Client: The target is PZ12b, from Campylobacterales, possibly a single domain of it: MLTIETSKKFDKDLKILVKNGFDLKLLYKVVGNLATEQPLEPKYKDHPLKGDLKDFRECHLKPDLLLVCQIKKQENTLFLVRLGSHSELF

The starting binder is a nanobody: EVQLVESGGGLVQPGRSLTLSCAASGFTVSGYITGWYRQAPGKQRELVAAILSRFPDYADSVKGRFTISRDNAKNSIYLQMNSLRPEDTALYYCARGVRMDGEPEADYWGQGTQVTVSS

Here is the predicted structure of the unmutated complex.
Amino acid sequence: MLTIETSKKFDKDLKILVKNGFDLKLLYKVVGNLATEQPLEPKYKDHPLKGDLKDFRECHLKPDLLLVCQIKKQENTLFLVRLGSHSELF
Amino acid sequence: EVQLVESGGGLVQPGRSLTLSCAASGFTVSGYITGWYRQAPGKQRELVAAILSRFPDYADSVKGRFTISRDNAKNSIYLQMNSLRPEDTALYYCARGVRMDGEPEADYWGQGTQVTVSS
């Protein structure tokens, strides 16, 4: 199982979402599966990012709620980078 | 080696409170989704609460009554249980690597601490 780490920006992203009623069960389902390296259901559209972000992955918790993360295999770490809408993150 | 040791269970009257503690060793609690499960006799084990960082989540049946927390300095996880009901009677397990993939699963469990709520 990968150790989970979060960026400061991810923590701020999540704090705002929780304040606005976001259901943490959805996040913990996806993060738990990523940490155990279990395949995500197709609806989450988990895929690597391209170009300068090629070391990062994106999955869709909702159609416009994106989790950006990185699997650092050398450090046995799932690093949670950002959580938000496409316009907020990109 | 990974160990999770629960304490604080007991017999209490309905409407009273208990605090469960879980001492973790062999890993850092901050790096995992950690939580509490419970299993009543003849029933499946169910997730009660889970936490990553400072963001707790709860089963609907305990929301508003139970509070999960953790102390990273003590490498410990807590469950404050208020307004206890007879249906909260169960063996309570501390868990690491909580997964919400249909079936409640985790990669490590404690031995459990019994909570009995009875008149």

Where does it sit?

Consultant: On a largely helical face around the target's L24, K25 and Y28, extending to its N-terminal M1 and the strand at I4. Numbering is sequential along each chain, with no antibody scheme. All structures and outcomes here are computed rather than measured.

Client: The binder's Y32, in CDR1, rests against the target's M1, while E105, in CDR3, has no steady partner. Tighter or looser binding after Y32F+E105T?

Consultant: Tighter, by prediction, so this variant becomes the incumbent, the design on which further mutations are made. F32 still meets M1 and T105 has no lasting contact. The hydroxyl seems dispensable, but the contacts don't explain the gain.

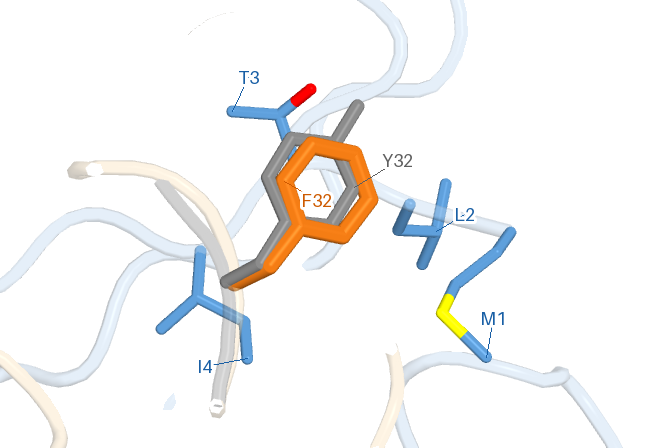
Y32F beside target M1, L2, T3 and I4, with the old side chain gray, the new one orange and target residues blue. In every panel, a dashed line is a polar contact in that particular model; some don't hold up in repeat predictions, and the text doesn't count them.

Client: In CDR3, G97 grazes the target's M1, and D101 lies near the target's like-charged E41. After G97I+D101Y, how well does this binder bind?

Consultant: Probably far less well; no reliable pose is predicted. Both mutations add bulk, which may crowd or reshape the loop.

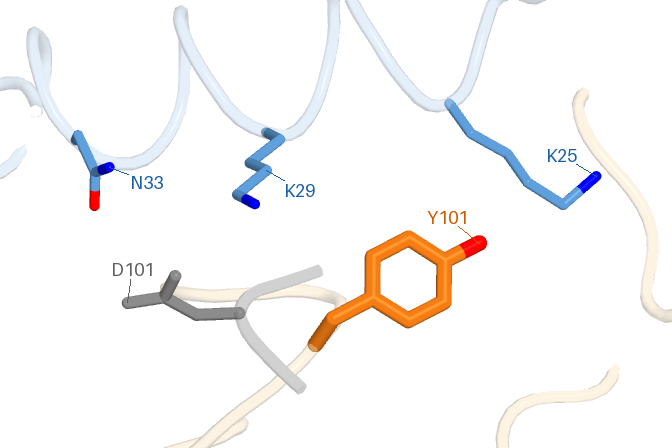
D101Y with target K25, K29 and N33.

Client: CDR3's D107 leans on the target's M1, which G97 only brushes. Does G97S+D107F enhance binding?

Consultant: No, predicted binding falls sharply, with no convincing placement. The loop may need glycine's flexibility, the aspartate, or both.

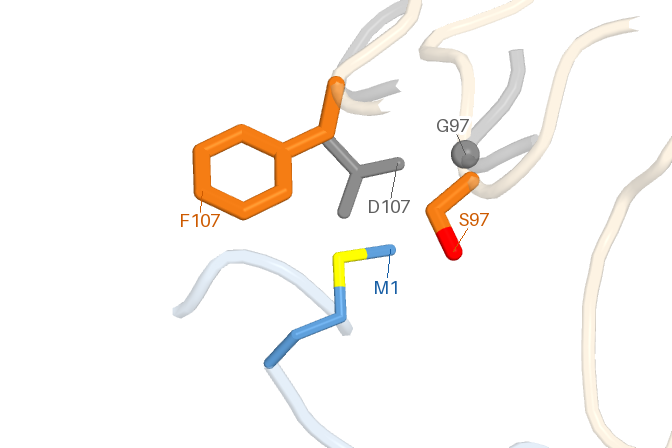
D107F and G97S with target M1.

Client: The binder's F32 and D107 both touch the target's M1. Is F32H+D107E a gain or a loss?

Consultant: Seemingly a large loss, and the modelled complex is uncertain. Histidine is more polar than phenylalanine and glutamate longer than aspartate, so either could spoil the fit around methionine.

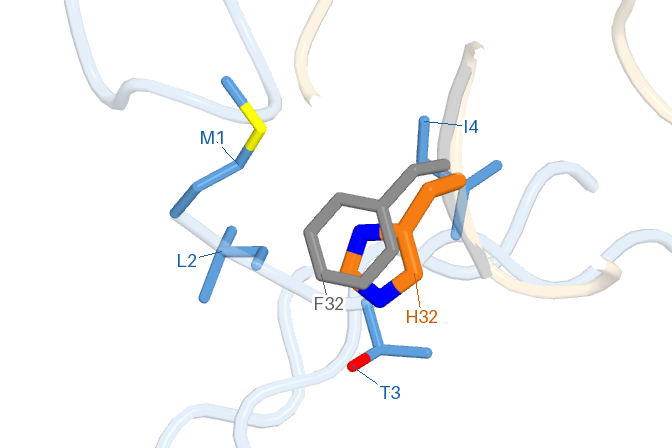
F32H with target M1, L2, T3 and I4.

Client: CDR1's G31 forms a backbone-to-backbone hydrogen bond with the target's I4, and D107 contacts the target's M1. Tighter or looser after G31I+D107V?

Consultant: Much looser, as computed, with no dependable pose. A branched residue replacing glycine might obstruct the backbone pairing, though D107V could contribute.

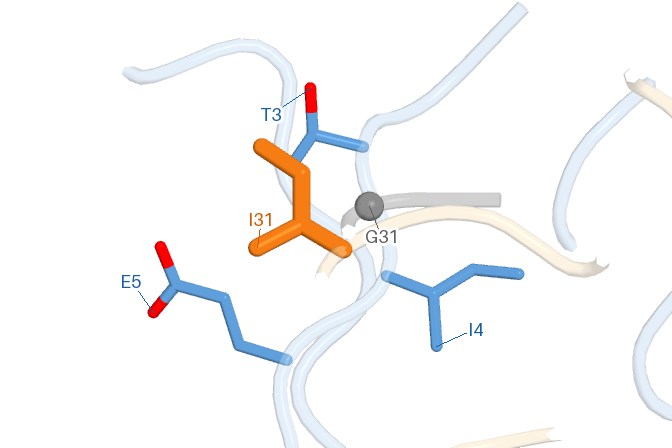
G31I with target T3, I4 and E5.

Client: CDR1's S30 just reaches the target's I4, and G97 skims the target's M1. How well does S30A+G97M bind?

Consultant: Probably far less well, as the prediction settles on no clear complex. Every variant replacing G97 fares badly, suggesting little room there, although each carries a second mutation.

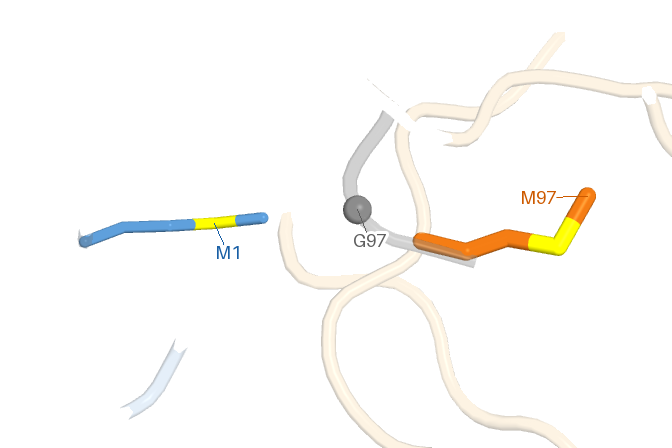
G97M with target M1.

Client: CDR2's P56 lightly touches the target's L24, and D107 sits against the target's M1. Does P56A+D107K enhance binding?

Consultant: No, it is expected to reduce binding greatly, and no trustworthy pose emerges. Removing proline may slacken CDR2, while reversing a charge may disturb CDR3.

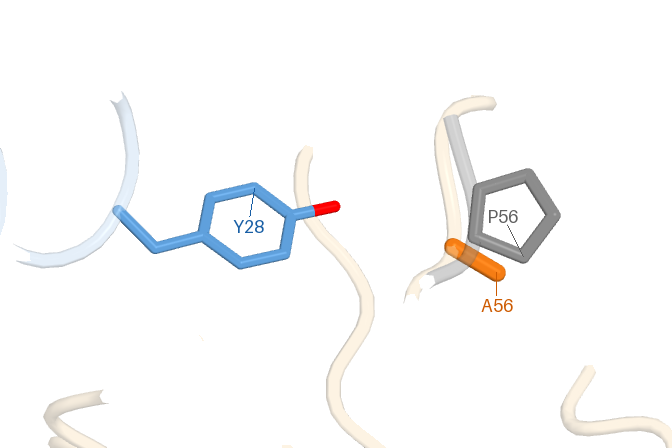
P56A with target Y28.

Client: G31 pairs with the target's I4, and CDR2's Y58 has a backbone hydrogen bond to the target's K25. Is G31D+Y58I a gain or a loss?

Consultant: A heavy predicted loss, leaving the binder's position unresolved. Aspartate may fit poorly where the backbones meet, but its effect can't be separated from that of Y58I.

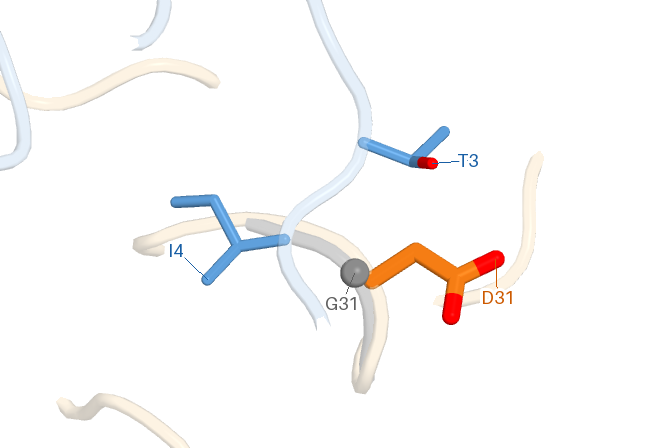
G31D with target T3 and I4.

Client: CDR2's I51 grazes the target's Y28, and D107 meets the target's M1. Tighter or looser after I51L+D107V?

Consultant: Much looser in the prediction, although both new residues keep those contacts. The binder's A50 gains a backbone hydrogen bond to Y28 and its L52 reaches the target's L27, while its D57 stops packing against the target's K25. These shifts don't readily explain so large a drop.

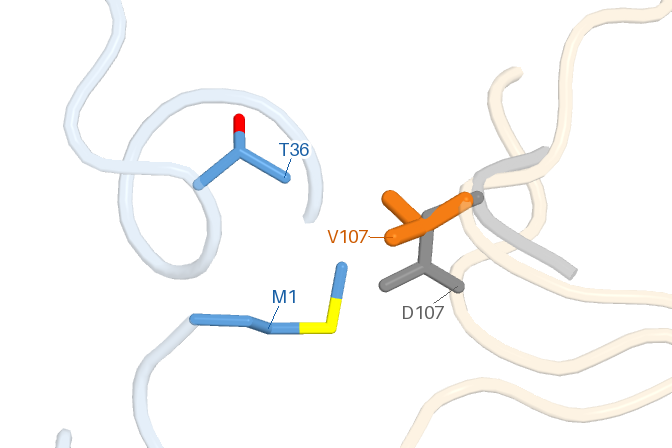
D107V with target M1 and T36.

Client: CDR2's F55 nestles among the target's D11, L14, K15 and L24, with a backbone hydrogen bond to Y28. G31 pairs with the target's I4. How well does G31V+F55L bind?

Consultant: Probably far less well; no credible arrangement is computed. Leucine may underfill the ring's space, and valine may hinder the backbone pairing.

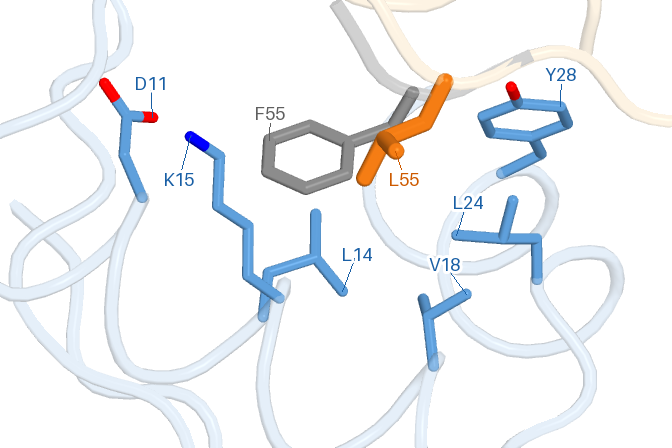
F55L with target D11, L14, K15, V18, L24 and Y28.

Client: CDR2's L52 lies against the target's I4 and Y28, with a backbone hydrogen bond to the latter. CDR3's R96 has no stable contact. Does L52K+R96S enhance binding?

Consultant: No, modelled binding is far weaker, with no reliable pose. Lysine would plausibly bury a charge in a hydrophobic patch, and R96S might alter the loop indirectly.

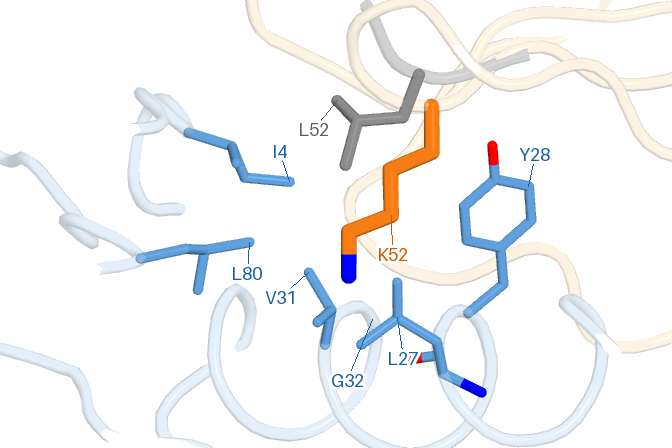
L52K laid onto the earlier design's pose, with target I4, L27, Y28, V31, G32 and L80.

Client: G31W+F55I again changes the glycine paired with the target's I4 and the ring beside the target's L14 and L24. Gain or loss?

Consultant: Seemingly a large loss, with no well-defined complex predicted. Tryptophan may be too bulky for that close approach, and isoleucine lacks phenylalanine's broad face.

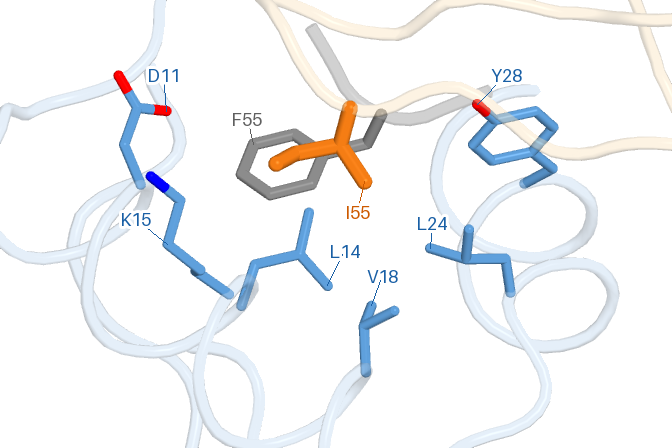
F55I with target D11, L14, K15, V18, L24 and Y28.

Client: In the incumbent, CDR3's R99 hydrogen-bonds to the target's N33, and P56 brushes the target's L24. Tighter or looser after P56L+R99Y?

Consultant: Much looser, by prediction, so Y32F+E105T remains the incumbent. L56 skims the target's L24 and Y28. Y99 trades the hydrogen bond for contact with the target's Y28 and K29, and the binder's M100 comes off Y28. The new ring may displace its neighbour, though losing proline could also matter.

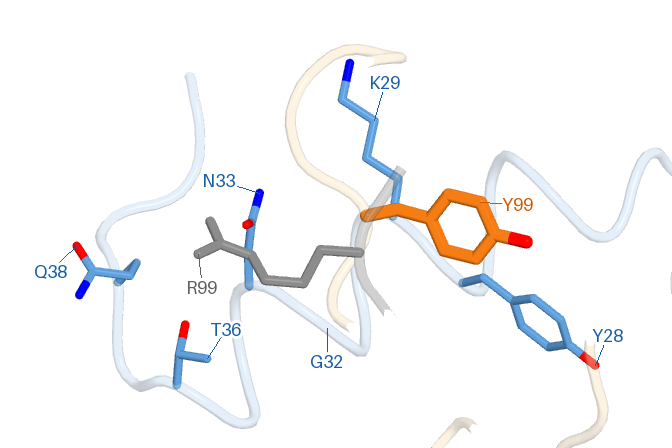
R99Y with target Y28, K29, G32, N33, T36 and Q38.

Client: CDR2's D57 touches the target's L24 and forms a salt bridge with K25, but lies near the target's acidic D23. CDR3's V98 has no steady partner. How well does D57Y+V98I bind?

Consultant: Probably better, according to the prediction, and it becomes the incumbent. Y57 lies against the target's K25 and Y28, and I98 just reaches the target's G32. Less charge repulsion and added aromatic packing may outweigh losing both the salt bridge and the backbone bond from the binder's Y58 to K25. Neither mutation earns the credit alone.

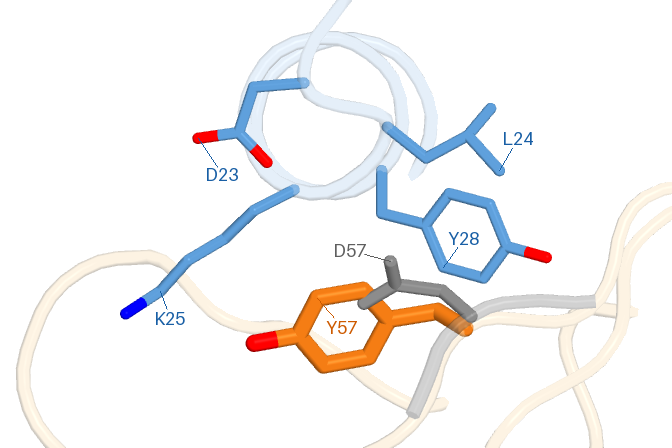
D57Y with target D23, L24, K25 and Y28.

Client: CDR3's M100 rests on the target's K25 and Y28. D101 touches and hydrogen-bonds to the target's N33, near its acidic E41. Does M100D+D101S enhance binding?

Consultant: Yes, predicted binding improves, and both mutations are carried forward. D100 forms a salt bridge with K25, S101 lightly touches the target's K29 and N33, and the binder's R99 now packs against N33. Moving the negative charge by one position plausibly gives it a partner while easing repulsion from E41.

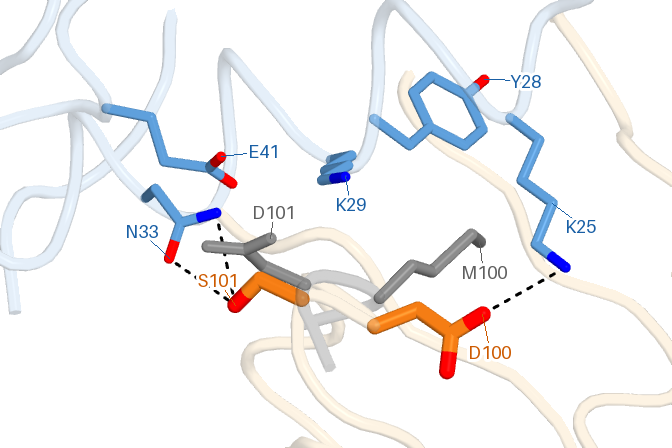
M100D and D101S with target K25, Y28, K29, N33 and E41.

Client: Y57 now covers the target's L24, K25 and Y28, while CDR3's P104 makes no lasting contact. Is Y57V+P104N a gain or a loss?

Consultant: Seemingly a loss in computed binding, so the incumbent stays. V57 keeps the same neighbours, N104 has no steady partner, and the binder's D60 gains a salt bridge with K25. Valine may cover the patch less fully, or losing proline may loosen CDR3.

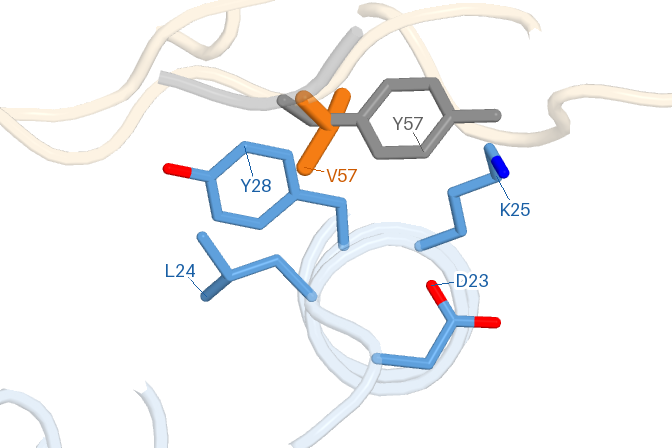
Y57V with target D23, L24, K25 and Y28.

Client: Which design ranks best overall?

Consultant: Y32F+D57Y+V98I+M100D+D101S+E105T, which ranks far above the start and has a confidently predicted interface: EVQLVESGGGLVQPGRSLTLSCAASGFTVSGFITGWYRQAPGKQRELVAAILSRFPYYADSVKGRFTISRDNAKNSIYLQMNSLRPEDTALYYCARGIRDSGEPTADYWGQGTQVTVSS

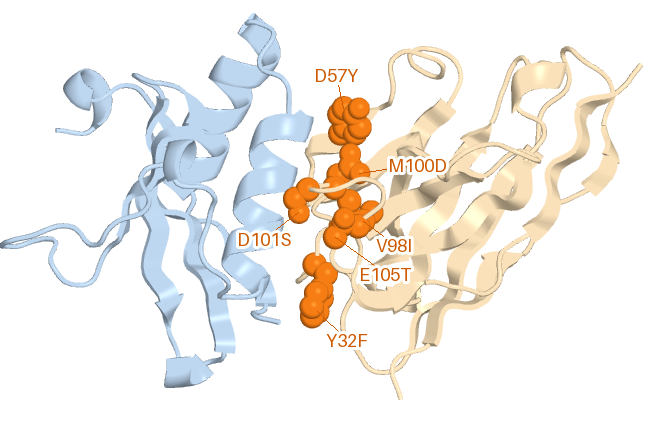
The whole final complex, with the target pale blue, the binder pale orange and side chains that differ from the start as orange spheres.

Client: What does this target want from a binder?

Consultant: The predictions favor hydrophobic cover for the target's Y28, supplied by the binder's I33, A50, L52 and Y57, with I33 and L52 also reaching the target's I4. They favor aromatic rings at binder positions 55, beside the target's L14 and L24, and 57, over its L24 and K25. At the target's N-terminus, they favor the binder's G31 for backbone pairing, with its F32 and D107 against the methionine.

In CDR3, they favor glycine at 97, arginine at 99 against the target's G32, N33 and T36, an acid at 100 facing the target's K25, and a small neutral residue at 101.

They disfavor side chains at binder positions 31 and 97, a charge at 52, aliphatic replacements for the rings at 55 and 57, replacing D107, and acids near the target's D23 or E41. Since the mutations come in pairs, each single-position preference remains an inference.